Designing a nanobody against a Methanosarcina site-specific recombinase, one trial at a time

The target is a site-specific recombinase from Methanosarcina, an enzyme of the family that cuts and rejoins DNA; the sequence here may be one domain of it. Structures and outcomes alike come from a computational model that scores predicted interfaces, and nothing here has been measured.

Target sequence: MYGKMIKYGSYDCTVGELPEKNFLNEFLLDCQIRNFSPRTIQSYKSHINYYLSSHPIQVSLGDLKEFLVHIRDEKGYAASTVENYFSSLSCFCDFLEWEGIIKENIIPKFRKRYIRYYKDPLPEERQLISLEQMKDLINSAGDLQIKTMFLIFAKTGIRRQELIDLDRSDVYPKQNMIILKNHHFKRSNRTVFYDDECAFYLEKWIKWRYNHRINKPALFLGVQGGRISRDTVYDITT
Starting nanobody: QVQLQESGGGLVQPGGSLRLSCAASGTTLSSHSNGWYRQAPGKERELVASIFRSGSTNYAESVEGRFTISRDNVKNTLYLQMNSLKPEDTAMYYCRDYWHNSWGQGTQVTVSS

Structure prediction before any mutation:
Amino acid sequence: MYGKMIKYGSYDCTVGELPEKNFLNEFLLDCQIRNFSPRTIQSYKSHINYYLSSHPIQVSLGDLKEFLVHIRDEKGYAASTVENYFSSLSCFCDFLEWEGIIKENIIPKFRKRYIRYYKDPLPEERQLISLEQMKDLINSAGDLQIKTMFLIFAKTGIRRQELIDLDRSDVYPKQNMIILKNHHFKRSNRTVFYDDECAFYLEKWIKWRYNHRINKPALFLGVQGGRISRDTVYDITT
Amino acid sequence: QVQLQESGGGLVQPGGSLRLSCAASGTTLSSHSNGWYRQAPGKERELVASIFRSGSTNYAESVEGRFTISRDNVKNTLYLQMNSLKPEDTAMYYCRDYWHNSWGQGTQVTVSS
């Protein structure tokens, strides 16, 4: 089915056929230097190779539109998978910009305009706050987060592990729904709907995250600023 | 008004060496990544070597160990040292400034006995 790719980025194959392998390999080495996990690096490699099989490293708006339509409409990928592809491409384009190969990474603006469920209010910044400041921030939100988690758990009946695994991108507030990822069977996500009480607290929690510039994928956070621990969820839900 | 001018090509016997130069004006090569490409008659243009803004280098498999890309930042000149040349290396060689997507006019390298 996908043995032959559409080649939009090959209008001038002799010029636009940059050795993407060389640039991708240098990007992956840079990721190793930045101490990224092997799993993350392999994901980047897979996503970026797929894009580059039919598009040039000089990424145009047209190239991004074609690729989005391809993976969303022709391949039928879920919204989270589409977002993962564009996240990987954005990291690659950041490297290309860093090395002076392209003038600007346009993918964050593209994501904001065409990939609706995610808005990043600022260019990606490192977390510049100390561990102590992060603990204080999470603690100040404690009652709101705990209430929101408890209501979702109690009223939707999802499993504790599913609650832990929720990302912000899994929540669809306009439809009062959550899409639960099936890590063992990617074809088989399930949808749960939540009531207006859950919606009220969930929207307050999402707004709190936005107002405090939380850019972590995890919907619910532990004191270290990452995904909430299993132990903490167990304590809340018993 | 970026201008890239290649020189140093010519006719050489197998096993010989050549050093290609690419003088740049209108751009500072060290501020960007640059590369050497080649095109044999009837074939697609292919990358030979890249030098990144960071100074890292990368080579096509067919030339690794034989060719060396370098940059003289004072002279604003990109180089390709080609050793152990083979008939397969016969091509028009081009330099490229990636940031401006600018190409030189090329210099011919012919490896023939």
């Amino acid at each position: 089915m996908y043995g032959k790719m559409i080649k939009y980025g090959s209008y001038d194959c002799t010029v636009g056929e940059l050795p993407e392998k060389n640039f991708l390999n240098e990007f992956l080495l840079d990721c190793q230097i930045r101490n990224f996990s092997p799993r993350t690096i392999q994901s980047y490699k897979s996503h970026i190779n797929y894009y580059l099989s039919s598009h040039p490293i000089q990424v145009s708006l047209g190239d991004l539109k074609e690729f989005l339509v391809h993976i969303r409409d022709e391949k039928g990928y879920a919204a989270s998978t589409v977002e993962n592809y564009f996240s990987s491409l954005s990291c690659f384009c950041d490297f290309l910009e860093w090395e002076g190969i392209i003038k600007e990474n346009i993918i964050p603006k593209f994501r904001k305009r065409y990939i609706r469920y995610y808005k990043d209010p600022l260019p990606e910044e490192r977390q510049l706050i100390s561990l102590e400041q992060m603990k204080d921030l999470i603690n100040s939100a404690g009652d709101l987060q705990i209430k929101t988690m408890f209501l979702i758990f109690a009223k939707t009946g999802i499993r504790r592990q599913e609650l832990i695994d929720l990302d912000r991108s899994d929540v669809y507030p306009k439809q009062n729904m959550i899409i639960l990822k099936n890590h063992h069977f990617k074809r088989s996500n399930r949808t749960v709907f939540y009531d207006d009480e859950c919606a009220f607290y969930l929207e307050k929690w999402i707004k709190w995250r936005y107002n405090h510039r939380i850019n972590k994928p995890a919907l619910f956070l532990g004191v270290q600023g990452g995904r909430i621990s299993r132990d903490t969820v167990y304590d809340i839900t018993t | 008004q970026v201008q890239l001018q290649e020189s140093g090509g010519g006719l050489v016997q197998p096993g010989g060496s050549l050093r290609l130069s690419c003088a740049a004006s209108g751009t500072t090569l060290s501020s960007h990544s640059n590369g050497w490409y080649r095109q044999a008659p009837g074939k697609e243009r292919e990358l030979v070597a890249s030098i990144f803004r960071s100074g890292s280098t990368n080579y096509a498999e067919s030339v690794e160990g034989r060719f060396t890309i370098s940059r003289d930042n004072v002279k604003n000149t990109l180089y390709l040292q080609m050793n152990s040349l083979k008939p397969e290396d016969t091509a028009m060689y081009y330099c490229r400034d990636y940031w401006h997507n600018s190409w030189g006019q090329g210099t011919q390298v012919t490896v023939s006995s």

Residues are numbered sequentially along each chain as shown, so the nanobody numbers may not match standard antibody schemes. In its modelled pose, the starting nanobody sits on two parts of the target: the stretch around F23 and E26, and the end of a helix at W98 and E99 with the loop that follows, G100 to K103. From CDR1, the S33 side chain H-bonds to the backbone of E99. From CDR2, F52 packs among F23, E26, E99 and I101, R53 and S54 bond around E99, and N58 reaches E26. From CDR3, Y98 covers F23 and I101, while W99 lies against G100, I102 and K103. Each trial below changes the current lead, which at first is this design.

1. The first trial is S50K/S56D, two CDR2 substitutions, and it is expected to be a much weaker binder. In the current lead both serines sit at the edge of the contact, S50 just reaching the target's F23 and S56 just reaching its E26. With the pair in place, the model no longer finds a pose it trusts. One likely problem is charge, since D56 puts an acid near the acidic E26. The two changes were not separated, and the lead stays as it was.

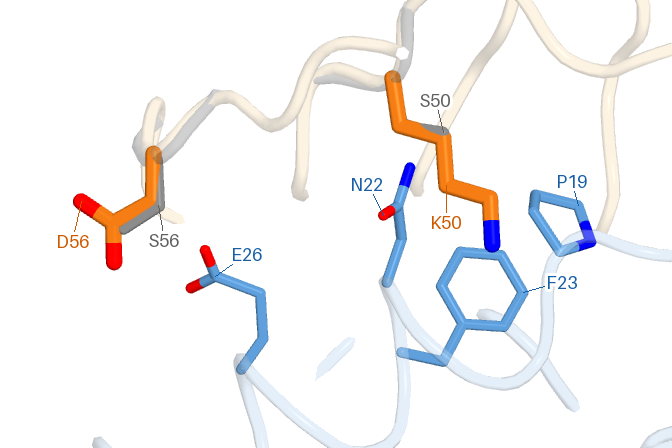
Close-up of S50K/S56D laid onto the earlier design's pose, with the old side chains gray, the new ones orange and target residues P19, N22, F23 and E26 blue. Each close-up shows one of several predicted models, with close polar atoms joined by dashes; only those that persist from model to model count as bonds in the text.

2. Next comes S54R/T57A, also in CDR2. The calculation strongly disfavors it, so the lead is unchanged. S54 is a small residue that H-bonds to the target's E99 through both its backbone and its side chain, while T57 only grazes E26. No reliable pose comes back for the variant. Arginine's charge should suit E99, so its bulk at a tight contact is the likelier fault, though T57A may contribute.

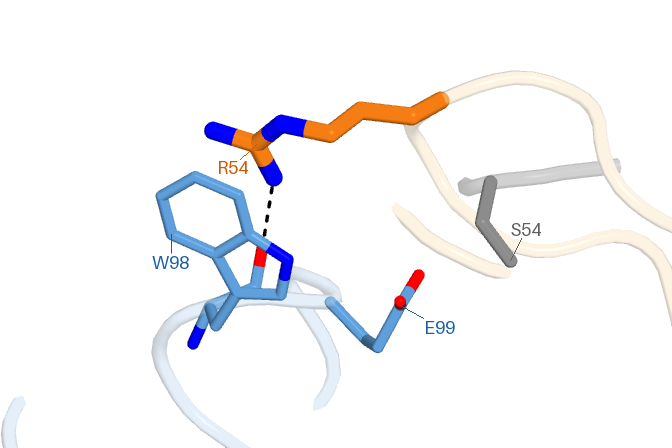
Close-up of S54R, with target residues W98 and E99.

3. R96M/Y98V moves to CDR3 and comes out far behind in the prediction; the lead is kept. R96 has no steady contact with the target at this stage, whereas Y98 packs on F23 and I101. The model loses confidence in the pose. Valine is much smaller than tyrosine and has no ring, so it probably covers those two hydrophobic residues poorly. R96M cannot be ruled out as part of the cause.

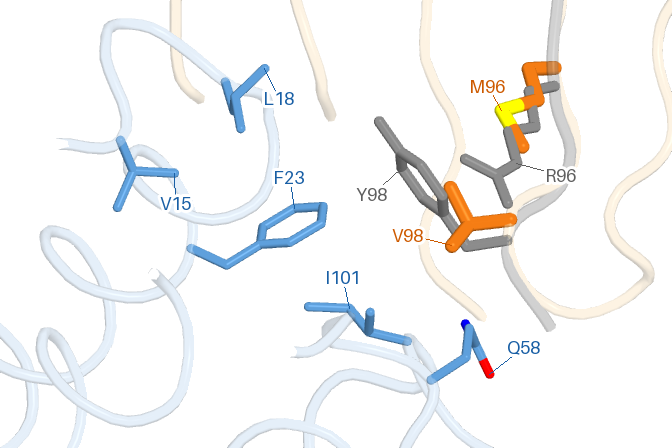
Close-up of Y98V/R96M, with target residues V15, L18, F23, Q58 and I101.

4. The substitutions R53K/Y98F look conservative, yet the pair is expected to be a much weaker binder and is not carried forward. R53's side chain H-bonds to the backbone of the target's W98, its backbone H-bonds to E99, and it also packs on E99. Lysine keeps the positive charge, and phenylalanine keeps the ring that faces F23 and I101, losing only the hydroxyl. Even so, the variant has no dependable pose. The contacts don't explain so large a drop, or say which change causes it.

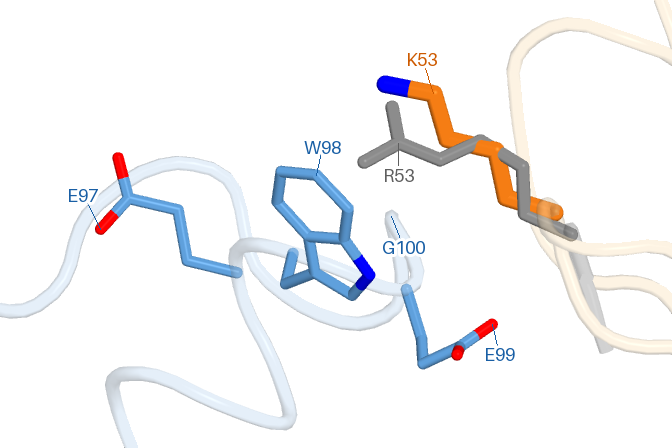
Close-up of R53K, with target residues E97, W98, E99 and G100.

5. With S33D/Y98E, one acid enters CDR1 and another CDR3, and the prediction falls far behind the current lead, which remains in place. S33 lies by the target's E99 and I101, and Y98 by F23 and I101. Once again the pose cannot be trusted. Acidic side chains are a poor match for this mix of hydrophobic surface and a nearby acid, which probably hurts at both positions, but the trial doesn't weigh one against the other.

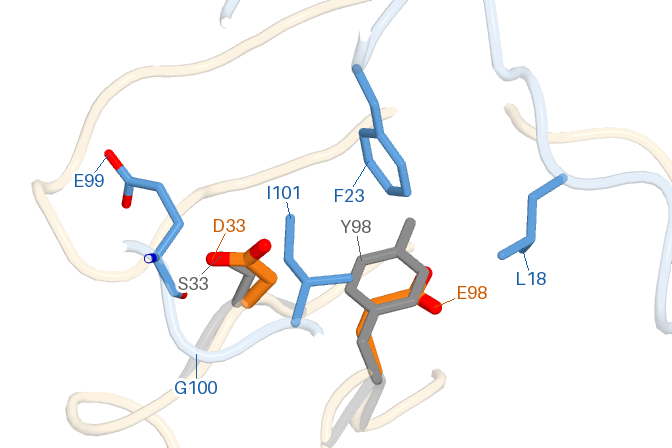
Close-up of Y98E/S33D laid onto the earlier design's pose, with target residues L18, F23, E99, G100 and I101.

6. S50R/N58S/R96P is a triple, and the calculation disfavors it by a wide margin; the lead doesn't move. S50 just reaches F23, N58 packs on N22 and H-bonds to E26, and R96 has no steady contact. The model can't settle on a pose for the triple. Serine at 58 is shorter than asparagine and may not reach E26 as well, but the arginine and the proline could each be to blame too.

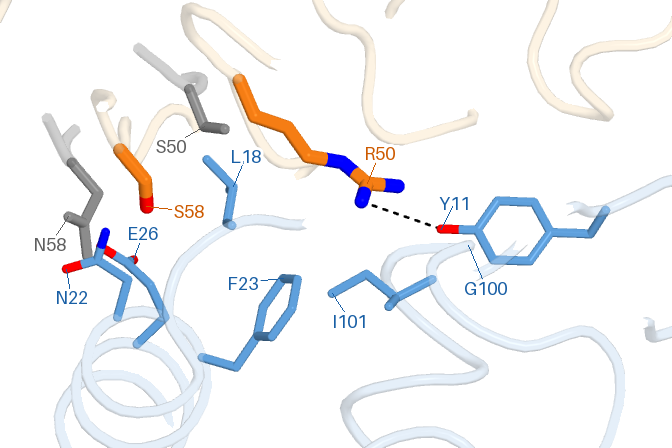
Close-up of S50R/N58S, with target residues Y11, L18, N22, F23, E26, G100 and I101.

7. F52V is a single substitution in CDR2, so its result can be read directly: it is expected to be a much weaker binder, and the lead stands. F52 packs on four target residues, F23, E26, E99 and I101, linking the two halves of the site. Valine leaves the model without a convincing pose. The likely reason is size, because valine is too short to fill the same space.

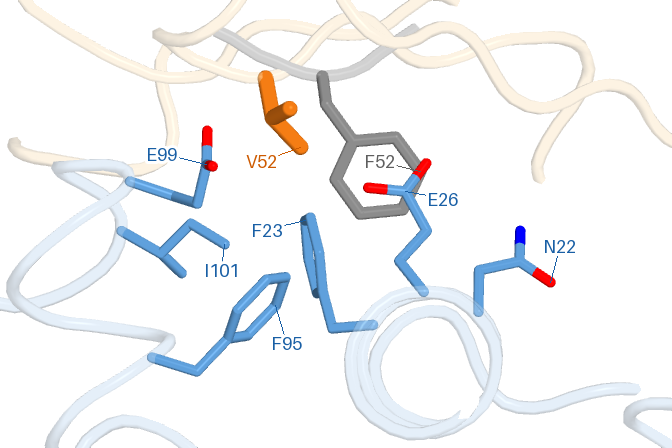
Close-up of F52V, with target residues N22, F23, E26, F95, E99 and I101.

8. S33A, another single, comes out ahead in the prediction and becomes the current lead. The serine side chain's H-bond to the backbone of E99 is gone, while A33 still packs on I101 and now shares a backbone-to-backbone H-bond with G100. Nearby, S50 packs on F23 and R53 on G100, though N58 loses its H-bond to E26. A small nonpolar side chain probably suits the spot beside I101.

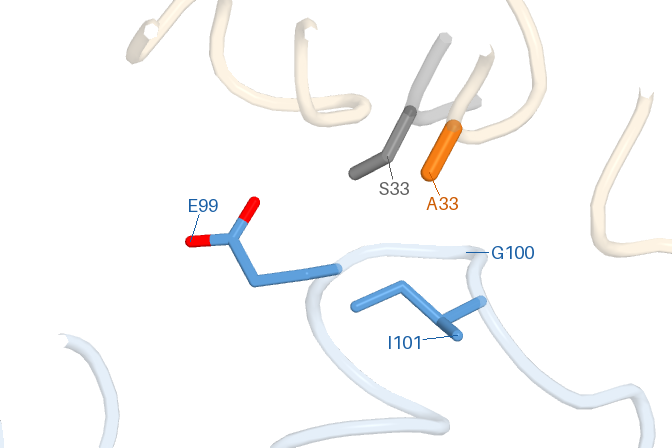
Close-up of S33A, with target residues E99, G100 and I101.

9. S50A/R53K/N101S, tried on the new lead, is predicted to bind about as well, so it is not adopted. A50 still packs on F23, and K53 keeps its backbone pairing with E99 and its packing there but lets go of G100. S101 only skims E17. L47 and N58 pick up F23, while W99 loses G100 and Y98 loses a backbone H-bond to Q58. These gains and losses may simply offset one another.

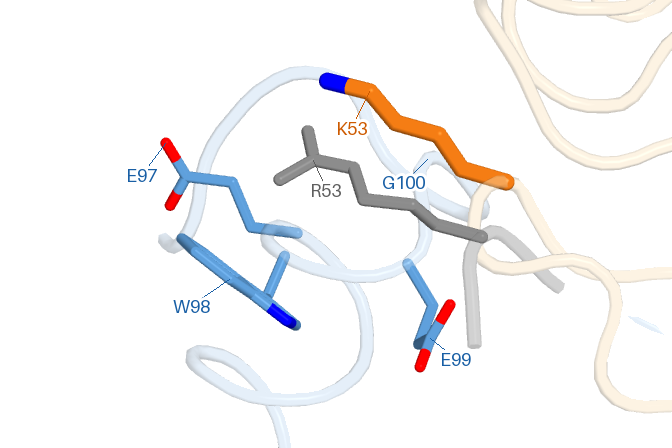
Close-up of R53K, with target residues E97, W98, E99 and G100.

10. F52L returns to the central CDR2 position alone, and the calculation neither favors nor disfavors it; the lead is retained. Leucine still packs on F23, E26, E99 and I101, giving up only F95. N58 regains its H-bond to E26, while R53 loses its contact with G100. Leucine is apparently long enough to do most of phenylalanine's work here.

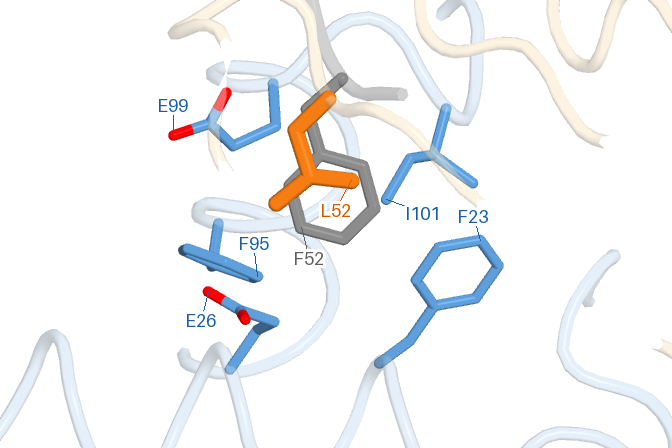
Close-up of F52L, with target residues F23, E26, F95, E99 and I101.

11. R53K/S56T is favored by the calculation and becomes the current lead. K53 keeps its backbone pairing with E99 and its packing there, though not the contact with G100. S56 had no steady contact, and T56 packs on E26. The extra methyl group of threonine may account for the gain, but the two changes arrive together and neither can take the credit alone.

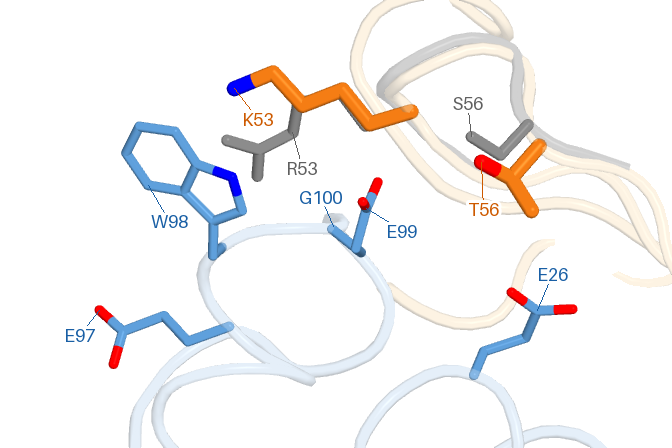
Close-up of R53K/S56T, with target residues E26, E97, W98, E99 and G100.

12. F52I/K53S/W99D alters three contact residues at once and is expected to be a much weaker binder, so it is set aside. In the lead, F52 packs across F23, E26, F95, E99 and I101, K53 on E99, and W99 on G100, I102 and K103. The variant's pose is not reliable. Aspartate's charge could suit K103, but it has none of tryptophan's broad surface, which is probably a serious loss. The other two changes may add to it.

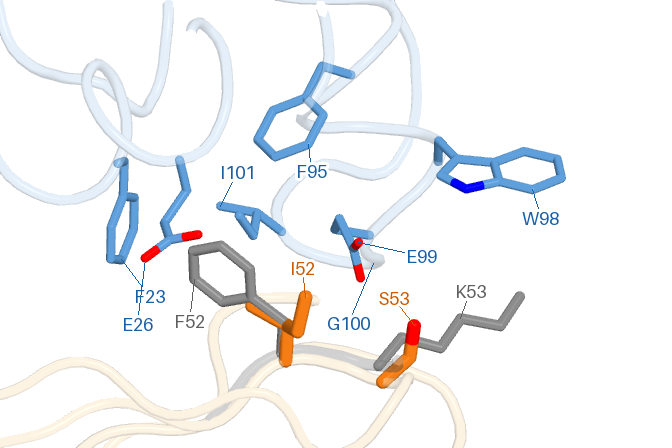
Close-up of F52I/K53S laid onto the earlier design's pose, with target residues F23, E26, F95, W98, E99, G100 and I101.

13. K53R/Y98Q/W99Y falls behind the current lead in the prediction, plainly but without losing its pose, and is dropped. R53 actually gains, with side-chain H-bonds to the backbone of E97 and W98 and packing on G100. Q98 keeps the contacts of Y98. Y99 still packs on I102 and K103 but no longer on G100. The smaller ring at 99 may matter, yet the contacts alone don't settle which change costs most.

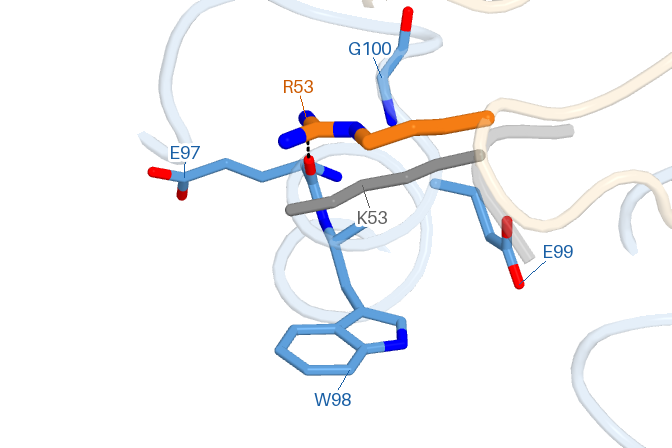
Close-up of K53R, with target residues E97, W98, E99 and G100.

14. W99R tests that CDR3 position alone, and it is expected to be a weaker binder; the lead holds. The tryptophan's packing on G100 and I102 disappears, and R99 touches only K103. Two positive charges now sit close together, a probable source of repulsion.

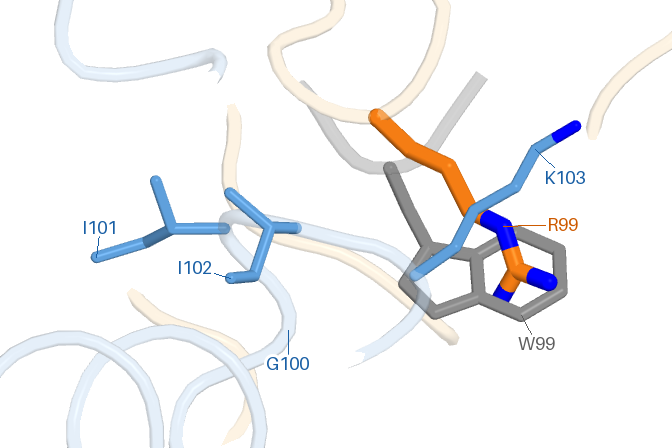
Close-up of W99R, with target residues G100, I101, I102 and K103.

15. S31D/F52L/H100N comes out ahead in the prediction and becomes the current lead. D31 just brushes G100, N100 has no steady contact, and L52 keeps everything F52 held except F95. Around them, N58 H-bonds to E26 again and L47 and Y98 pack on K21, while S50 lets go of F23. F52L made no difference alone on an earlier lead, so the gain may come from the other changes or from the combination. The contacts don't decide it.

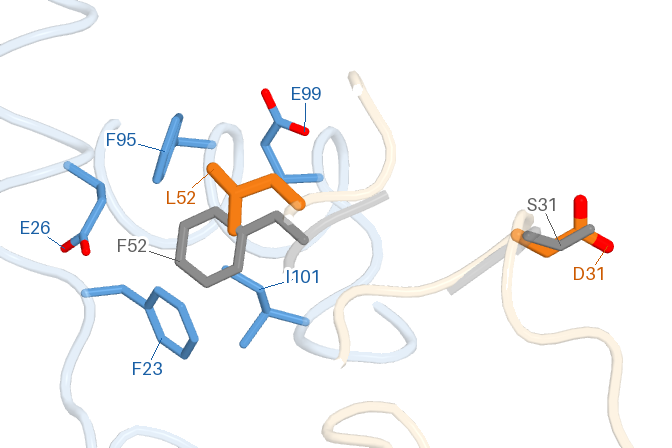
Close-up of F52L/S31D, with target residues F23, E26, F95, E99 and I101.

That last lead is the best design overall, predicted to bind far better than the start, with moderate confidence in its interface. It carries S31D, S33A, F52L, R53K, S56T and H100N.

Final nanobody: QVQLQESGGGLVQPGGSLRLSCAASGTTLSDHANGWYRQAPGKERELVASILKSGTTNYAESVEGRFTISRDNVKNTLYLQMNSLKPEDTAMYYCRDYWNNSWGQGTQVTVSS

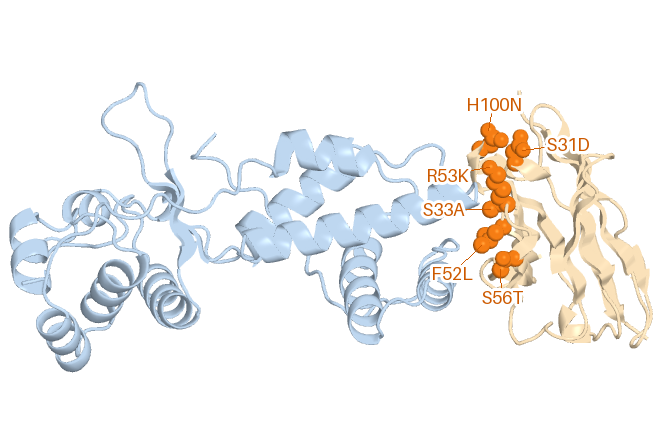
The whole final complex, target pale blue and nanobody pale orange, with the side chains that differ from the start as orange spheres.

What does this target want from a binder? The predictions favor a hydrophobic center flanked by small and polar contacts. Position 52 needs a side chain long enough to span F23, E26, E99 and I101: phenylalanine and leucine both serve, and valine fails alone. Position 99 wants tryptophan against G100, I102 and K103; arginine is worse alone, and aspartate and tyrosine appear only in losing sets. Tyrosine at 98 looks worth keeping, since every set that replaces it loses, though it was never tested alone.

Position 33 favors small, nonpolar alanine beside I101. Position 53 accepts lysine or arginine near E99, with results that depend on the accompanying changes. Serine at 54 and asparagine at 58 supply H-bonds to E99 and E26, and their replacements appear only in losing sets. Threonine at 56 is promising, but not isolated. R96 is best left alone: in the final model it forms a salt bridge with E20. The things to avoid are new acids facing E26 or E99, positive charge beside K103, and short side chains at the center.